Engineer: The target is the divalent-cation tolerance protein CutA from Verrucomicrobia subdivision 6: MKRAGIANLRFFPNSELRNPNSEFRNHNFPKSLTPYMQISILLTTVAQKSDARRLATASLQHRSAACIQIISGIESHYLWKGKKTTSREYLVMAKTTTGRSKSLEKLWQKIHPYDCPELITLSGRAATAYARWVVASVSS

The starting design is an 82-residue minibinder: SLADLTPEQRAVVARIRRMLEAILRYLEEEMARQAAEGSSSEEAAQQRAANAAEAELIRDHLEGLKNGNFEFDPDKVFPFPQ

The predicted pose of the binder on its target:
């Protein structure tokens, strides 16, 4: 029995790219100093390392993701049926293109071991050389 | 906006922030290990560049969470497919 996975956040592009003046207030990325391209990051968690590996293998075989990291040792603290629950999980992070993001989401929904998995999609900027590699890895 | 989040939405944001912080910690540890090894191979240089690009992406999203530069996606990908 696993927790409902509900988080779908859409981040605005880096605020320097949006051109609305009120959102352009951060020193992290001066506008236009470094060329960037958009990519997508998808995140999920699983209880078993074998499931994390299965997600990673399927994502790469379908060319829906360019690379996958599996990060162990995540402690999850949540309420389940009113009881505080603590578990150890594996975090699975995939990098892909904006165009492949929906395909990867559908794949993960299809093969995920949980009835209601956590699926988080993030968008952002990556340095052009890295983003081109991501694009090339999922193109065919 | 952060001020308009329900308590459930705030919990989700907090969960995402913890996940991103864990990812960033992992990447920073990897980059520190690579620097301590001092390898000058092409493969090591590419790995360092990839880790740096990923860490920067994660930092951008952490900053977006801190500043409320996001919205919950109305086209979200759940519930689990039937």
């Amino acid at each position: 029995m696993k927790r409902a996975g509900i988080a779908n956040l859409r981040f605005f592009p880096n605020s320097e790219l949006r051109n609305p003046n009120s959102e352009f207030r951060n020193h992290n990325f001066p506008k236009s100093l470094t060329p960037y391209m958009q990519i997508s990051i998808l995140l999920t968690t699983v209880a078993q390392k074998s499931d994390a590996r299965r997600l990673a293998t399927a994502s790469l075989q379908h060319r829906s993701a360019a690379c996958i990291q599996i990060i162990s040792g995540i402690e999850s603290h949540y309420l389940w049926k009113g009881k505080k629950t603590t578990s150890r999980e594996y975090l699975v992070m995939a990098k892909t293109t904006t165009g492949r993001s929906k395909s990867l989401e559908k794949l993960w929904q299809k093969i995920h071991p949980y009835d209601c998995p956590e699926l988080i999609t993030l968008s952002g900027r990556a340095a052009t050389a890295y983003a081109r590699w991501v694009v090339a890895s999922v193109s065919s | 906006s952060l001020a308009d989040l329900t308590p459930e939405q705030r919990a989700v944001v907090a969960r995402i922030r913890r996940m991103l912080e864990a990812i960033l910690r992992y990447l920073e540890e990897e980059m520190a290990r690579q620097a301590a090894e001092g390898s000058s191979s092409e493969e090591a240089a590419q790995q360092r560049a990839a880790n740096a690009a990923e860490a920067e992406l994660i930092r951008d999203h952490l900053e977006g969470l801190k500043n409320g530069n996001f919205e919950f996606d109305p086209d979200k990908v759940f519930p689990f497919p039937q």

Where do they meet?

Analyst: The binder lays two helices across target strands bearing hydrophobic residues such as Ile41, Leu91, Ile120 and Leu122. A short binder strand and its flanking loops pair with the target's backbone from Asn8 to Phe12. All structures and outcomes here are computed rather than measured.

Engineer: Each round mutates the reference, meaning the best binder so far. What does isoleucine 23 to threonine do?

Analyst: Computed binding goes down sharply. Ile23, in the first helix, nestles among the target's Leu43, Ile71, Leu91 and Met93, and the mutant has no reliable placement. Threonine probably underfills this greasy patch and brings a hydroxyl with no partner.

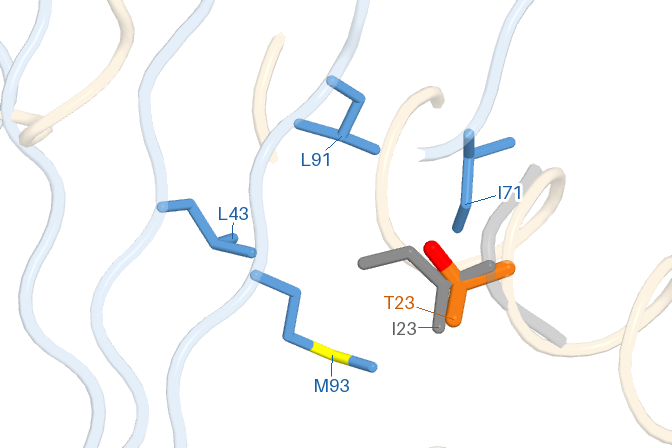
Isoleucine 23 to threonine, overlaid on the reference pose near target Leu43, Ile71, Leu91 and Met93, with the old side chain gray, the new one orange and target residues blue. Here and below, any dashes link polar atoms that lie close in one sampled model; the description keeps to bonds found in a majority of the models.

Engineer: And glutamate 71 to arginine, in the binder's strand?

Analyst: Computed binding holds about level, so the reference stays. The salt bridge to target Arg10 disappears, as do side contacts from the binder's Asn69 and Asp73. Arginine keeps the backbone hydrogen bonding to Arg10 and the contact with target Phe12, which suggests that strand pairing matters more here than charge.

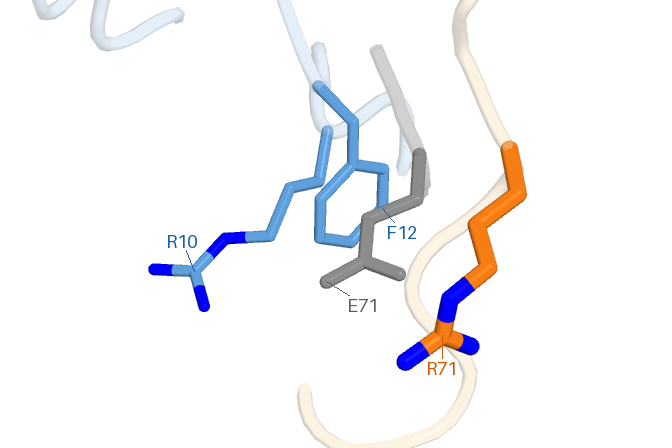
Glutamate 71 to arginine, beside target Arg10 and Phe12.

Engineer: What about leucine 57 to glutamine with histidine 61 to glutamate?

Analyst: The modelled interface deteriorates severely, leaving no trustworthy pose. Both sit in the second helix. Leu57 covers the target's Ile39, Ile41, Gly124 and Arg125, while His61 touches its Phe11, Leu122 and Ser123 and hydrogen bonds to the Ser123 backbone. Added polarity plausibly suits this surface poorly, but this round cannot separate the mutations.

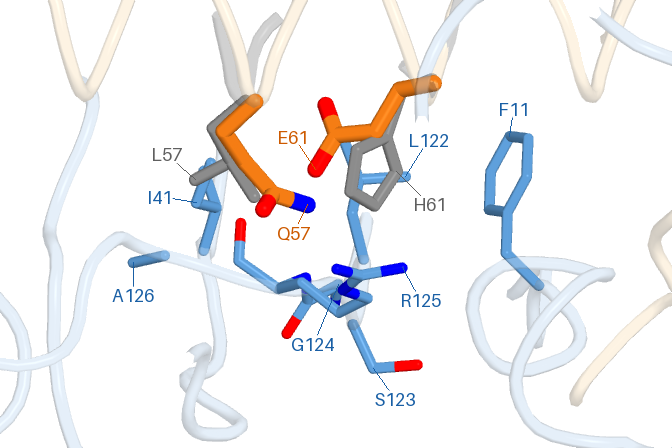
Leucine 57 to glutamine and histidine 61 to glutamate, overlaid on the reference pose near target Phe11, Ile41 and Leu122.

Engineer: How does phenylalanine 78 to tryptophan fare?

Analyst: There is no real change in computed binding, and it is not kept. Either ring rests against target Ile6 from the binder's tail loop, and the larger one finds no new partner.

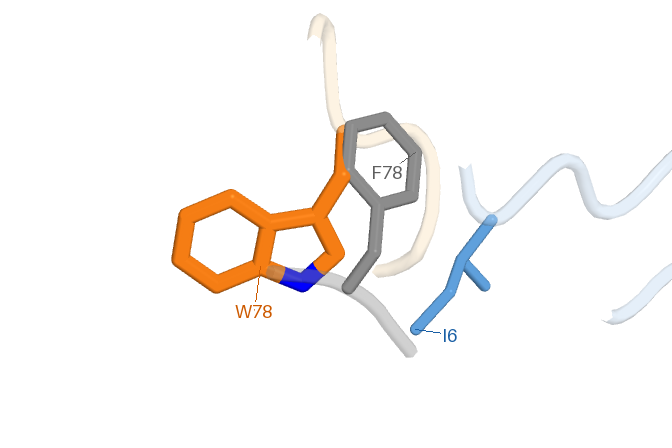
Phenylalanine 78 to tryptophan, beside target Ile6.

Engineer: Suppose we take leucine 57 to aspartate and histidine 61 to tyrosine.

Analyst: Computed binding goes down steeply. With no dependable pose, their contacts cannot be read. Aspartate would put a charge by the target's Ile39 and Ile41, and tyrosine may crowd its Phe11 and Leu122. Either or both could be responsible.

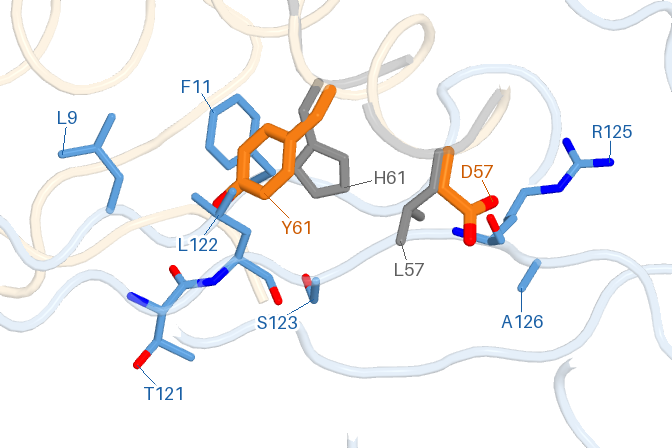
Leucine 57 to aspartate and histidine 61 to tyrosine, overlaid on the reference pose near target Phe11, Leu122 and Arg125.

Engineer: And histidine 61 to glutamate by itself?

Analyst: The modelled interface deteriorates badly, and the placement becomes uncertain. A carboxylate is probably costly to bury beside target Phe11 and Leu122. This mutation alone could account for the earlier loss with Gln57, so glutamine's own effect remains unknown.

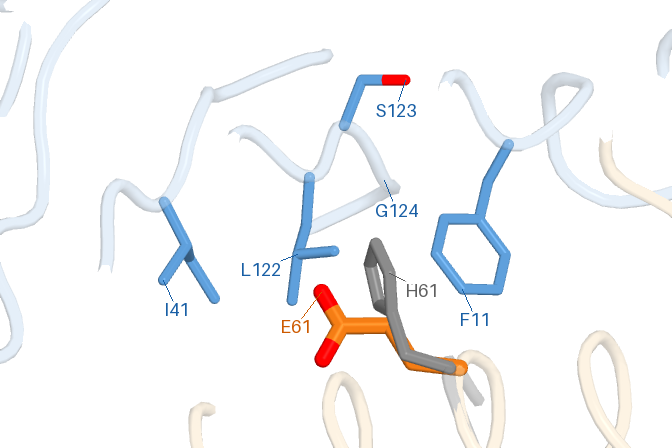
Histidine 61 to glutamate, overlaid on the reference pose near target Phe11, Leu122 and Ser123.

Engineer: What of the opposite charge, histidine 61 to arginine?

Analyst: Here too computed binding goes far down, with no credible pose. Arginine can donate hydrogen bonds, as histidine does, but it is longer and charged. The hydrophobic surroundings seem to resist charge of either sign.

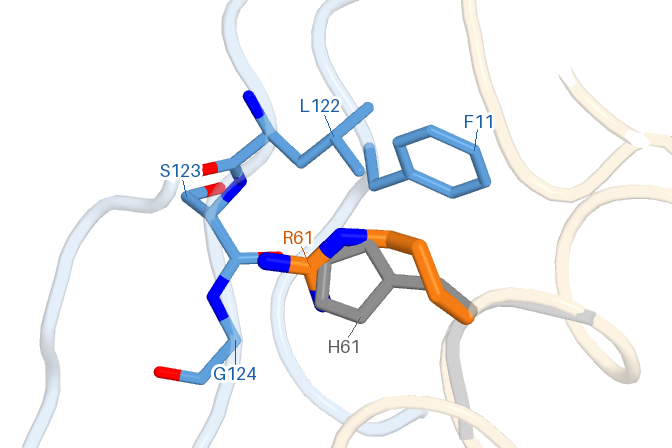
Histidine 61 to arginine, overlaid on the reference pose near target Phe11, Leu122 and Ser123.

Engineer: What happens with phenylalanine 80 to isoleucine?

Analyst: The modelled interface is essentially unchanged, so the reference stands. Both tail residues only graze target Cys116. Elsewhere, binder Pro79 gains contact with target Ile6, and binder Glu54 loses its hydrogen bond to target Gln69.

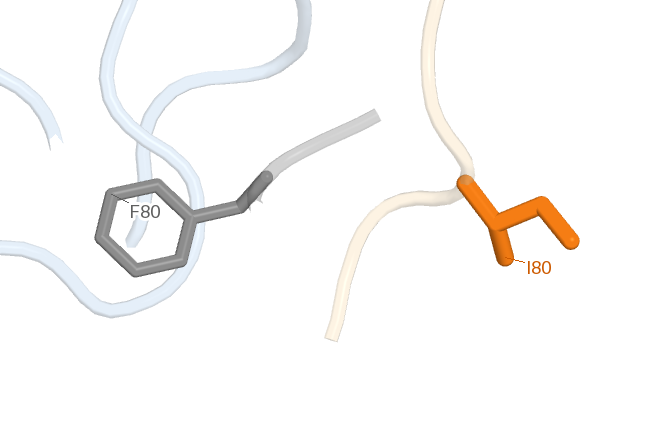
Phenylalanine 80 to isoleucine, with no target residue near enough to draw.

Engineer: In the first helix, what does arginine 15 to phenylalanine do?

Analyst: It sends computed binding down heavily, and no convincing pose remains. Arg15 forms salt bridges with the target's Glu89 and Glu118 and a hydrogen bond with its Ser76. Phenylalanine can do neither, which likely outweighs any relief of repulsion from target Arg3.

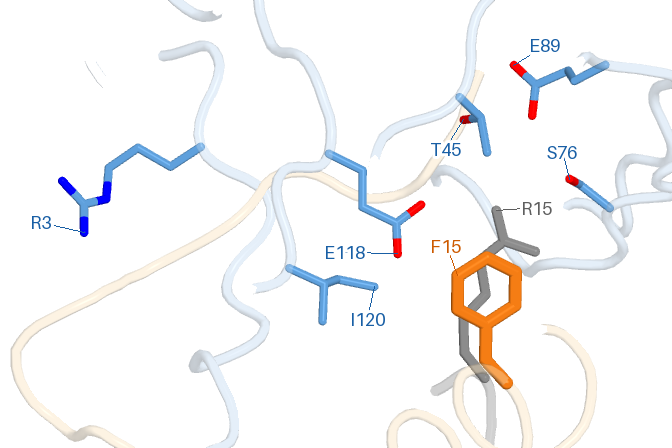
Arginine 15 to phenylalanine, near target Arg3, Ser76, Glu89 and Glu118.

Engineer: And isoleucine 16 to tyrosine with asparagine 69 to phenylalanine?

Analyst: The modelled interface deteriorates greatly. Ile16 fits against target Leu9 and Ile120, while the binder's loop residue Asn69 pairs backbones with target Phe12. The mutant cannot be placed with confidence. Tyrosine may be too bulky, or phenylalanine may disturb the loop, but neither is isolated.

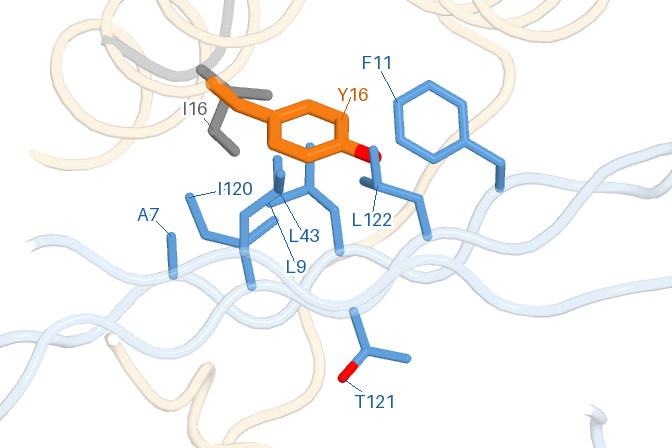
Isoleucine 16 to tyrosine, overlaid on the reference pose near target Leu9, Ile120 and Leu122.

Engineer: How about glutamate 54 to aspartate with leucine 57 to arginine?

Analyst: Down goes computed binding, by a wide margin and without a reliable pose. Glu54, in the second helix, hydrogen bonds to target Gln69 and Tyr130 and forms a salt bridge with target Lys95. Aspartate may fall short of them, while arginine would put a charge on Leu57's hydrophobic patch, near target Arg125. Their shares of the loss are unclear.

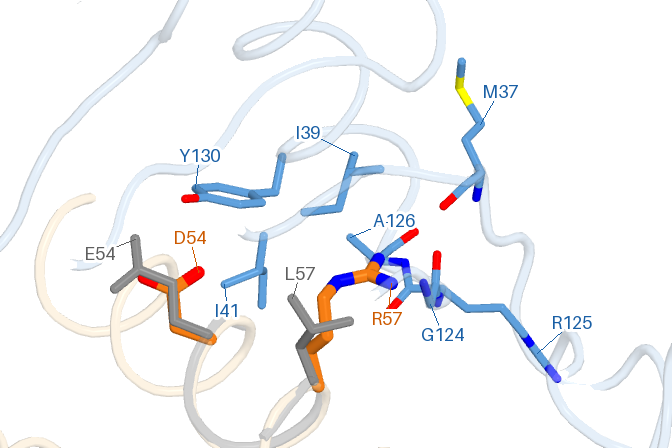
Glutamate 54 to aspartate and leucine 57 to arginine, overlaid on the reference pose near target Ile39, Ile41, Arg125 and Tyr130.

Engineer: What comes of proline 81 to histidine?

Analyst: Computed binding goes up, and this becomes the reference. Neither residue holds a lasting contact with the target from this tail position. Binder Gln46 newly meets target Trp133, but the contacts do not really explain the gain.

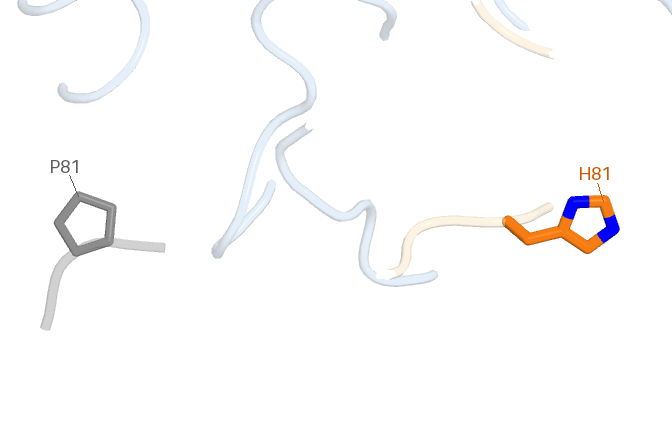
Proline 81 to histidine, with no target residue near enough to draw.

Engineer: With His81 in place, what about alanine 22 to serine?

Analyst: Computed binding barely moves, and alanine stays. Ala22, in the first helix, has no consistent target partner, and serine merely brushes target Ile74.

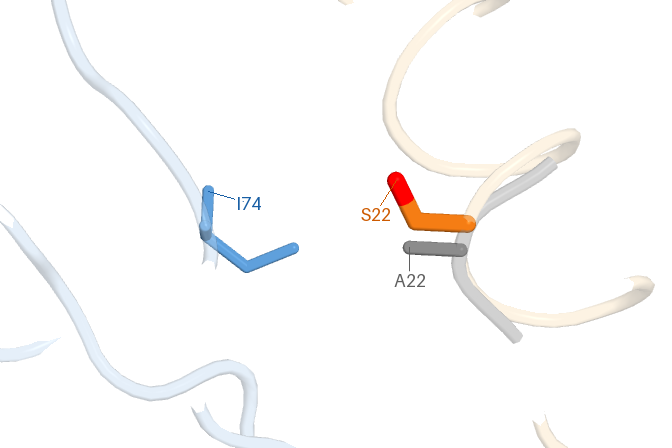
Alanine 22 to serine, beside target Ile74.

Engineer: And isoleucine 23 to threonine on this reference?

Analyst: Once again the modelled interface deteriorates drastically, with no secure pose. The repeat supports the idea that the target patch around Leu91 and Met93 needs a substantial nonpolar side chain.

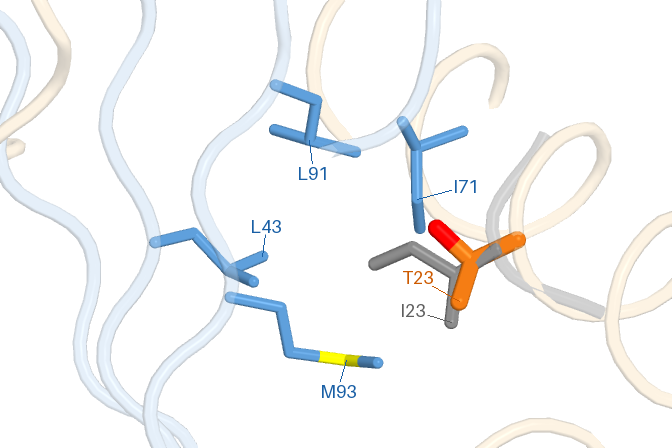
Isoleucine 23 to threonine, overlaid on the reference pose near target Leu43, Ile71, Leu91 and Met93.

Engineer: Nearby, what does leucine 20 to histidine do?

Analyst: Computed binding goes down a long way. Leu20 only skims target Leu43 and Leu122, yet the mutant has no believable placement. Such light contacts hardly explain that. A polar ring may fit poorly there or disturb the binder's own core.

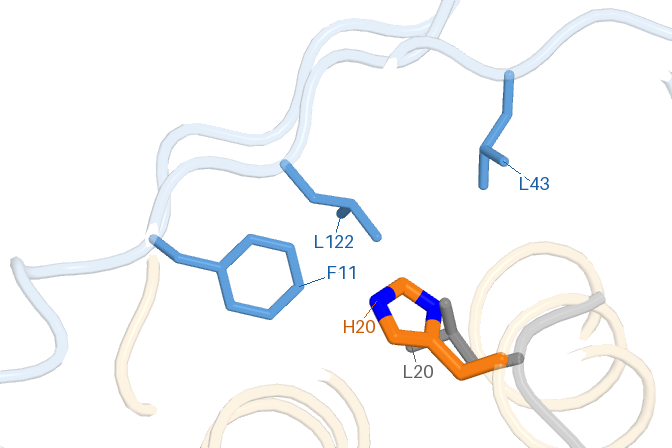
Leucine 20 to histidine, overlaid on the reference pose near target Phe11, Leu43 and Leu122.

Engineer: What about histidine 61 to methionine?

Analyst: The modelled interface improves, making this the new reference. Methionine gives up the hydrogen bond to target Ser123, keeps target Phe11 and Leu122, and reaches target Ile41. The binder's Ile16 and Leu20 also settle against Leu122, though its Arg15 loses a hydrogen bond to target Thr45 and its Ile23 leaves target Leu43. Given the glutamate and arginine results, a flexible, uncharged side chain seems to suit this pocket.

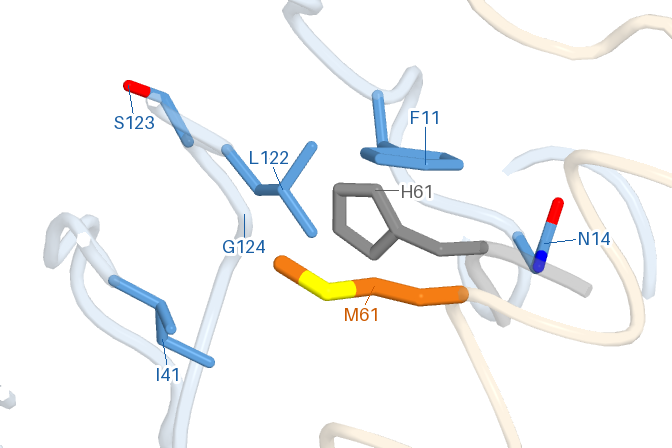
Histidine 61 to methionine, among target Phe11, Ile41, Leu122 and Ser123.

Engineer: And asparagine 69 to glutamine?

Analyst: Computed binding stays much the same, so asparagine remains. Glutamine trades a hydrogen bond to target Asn14 for simple contact and no longer leans on target Phe12. The backbone pairing with Phe12 survives and may be what counts.

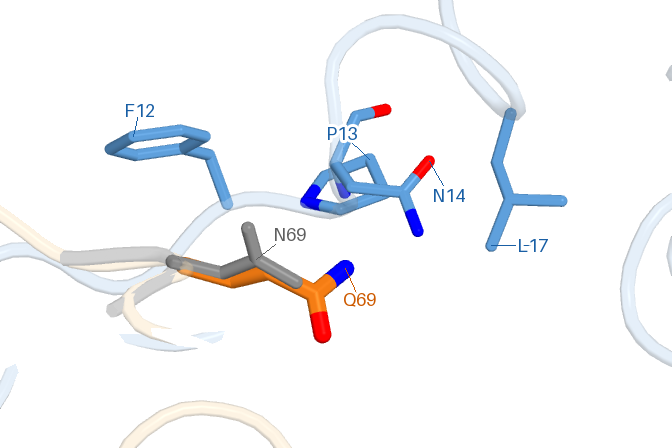
Asparagine 69 to glutamine, beside target Phe12 and Asn14.

Engineer: How do glutamate 54 to methionine and lysine 76 to serine fare together?

Analyst: Computed binding goes up, and both are carried forward. Met54 forgoes glutamate's hydrogen bonds and salt bridge but still lies against target Lys95 and Tyr130, adding target Ile41 and Met93. Binder Asn51 now hydrogen bonds to target Gln69. Binder Met61 gains target Ser123, and Ile23 swaps target Ile71 for Leu43.

In the binder's tail, Lys76 touches target Asn8 and forms a salt bridge with target Glu105, but sits near the like-charged target Lys102. Serine drops both charge interactions and hydrogen bonds to the Asn8 backbone. Broader hydrophobic packing and less repulsion could each help, so neither mutation gets sole credit.

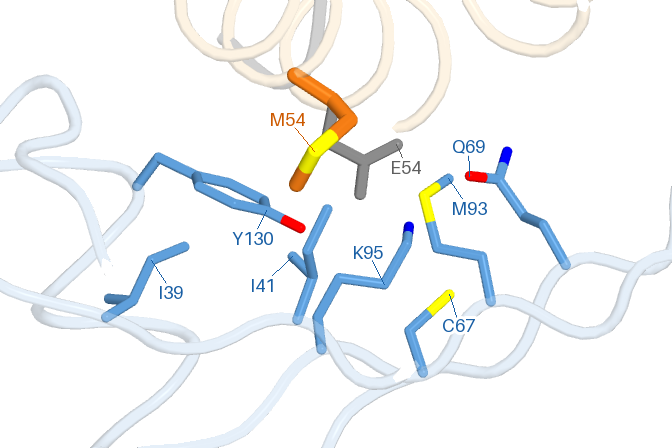
Glutamate 54 to methionine, among target Ile41, Met93, Lys95 and Tyr130.

Engineer: Which design comes out best overall?

Analyst: The one carrying Met54, Met61, Ser76 and His81. Its modelled interface is confidently placed and improves greatly on the start. Its sequence is: SLADLTPEQRAVVARIRRMLEAILRYLEEEMARQAAEGSSSEEAAQQRAANAAMAELIRDMLEGLKNGNFEFDPDSVFPFHQ

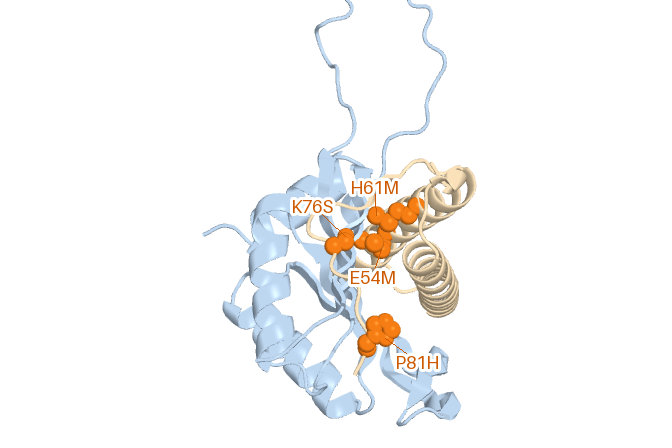
The final complex, with the target pale blue, the binder pale orange and side chains that differ from the start as orange spheres.

Engineer: So what does this target want from a binder?

Analyst: The predictions favor a hydrophobic face on both helices. In the first, keep Ile23 and Leu20 nonpolar, with Arg15 beside them to meet target Glu118. In the second, they favor methionine at 61, against target Phe11, Ile41 and Leu122. Ile16 and Leu57 look worth keeping, and Met54 with Ser76 worth adopting, although that evidence comes only from paired mutations.

Along the binder's strand, preserve the backbone pairing with target Asn8, Arg10 and Phe12. Side chains have some latitude at binder positions 69 and 71, as at 22, 78 and 80. His81 is favored for unclear reasons. Above all, the predictions argue against charge at 61, threonine at 23, histidine at 20 and trading Arg15 for a nonpolar ring.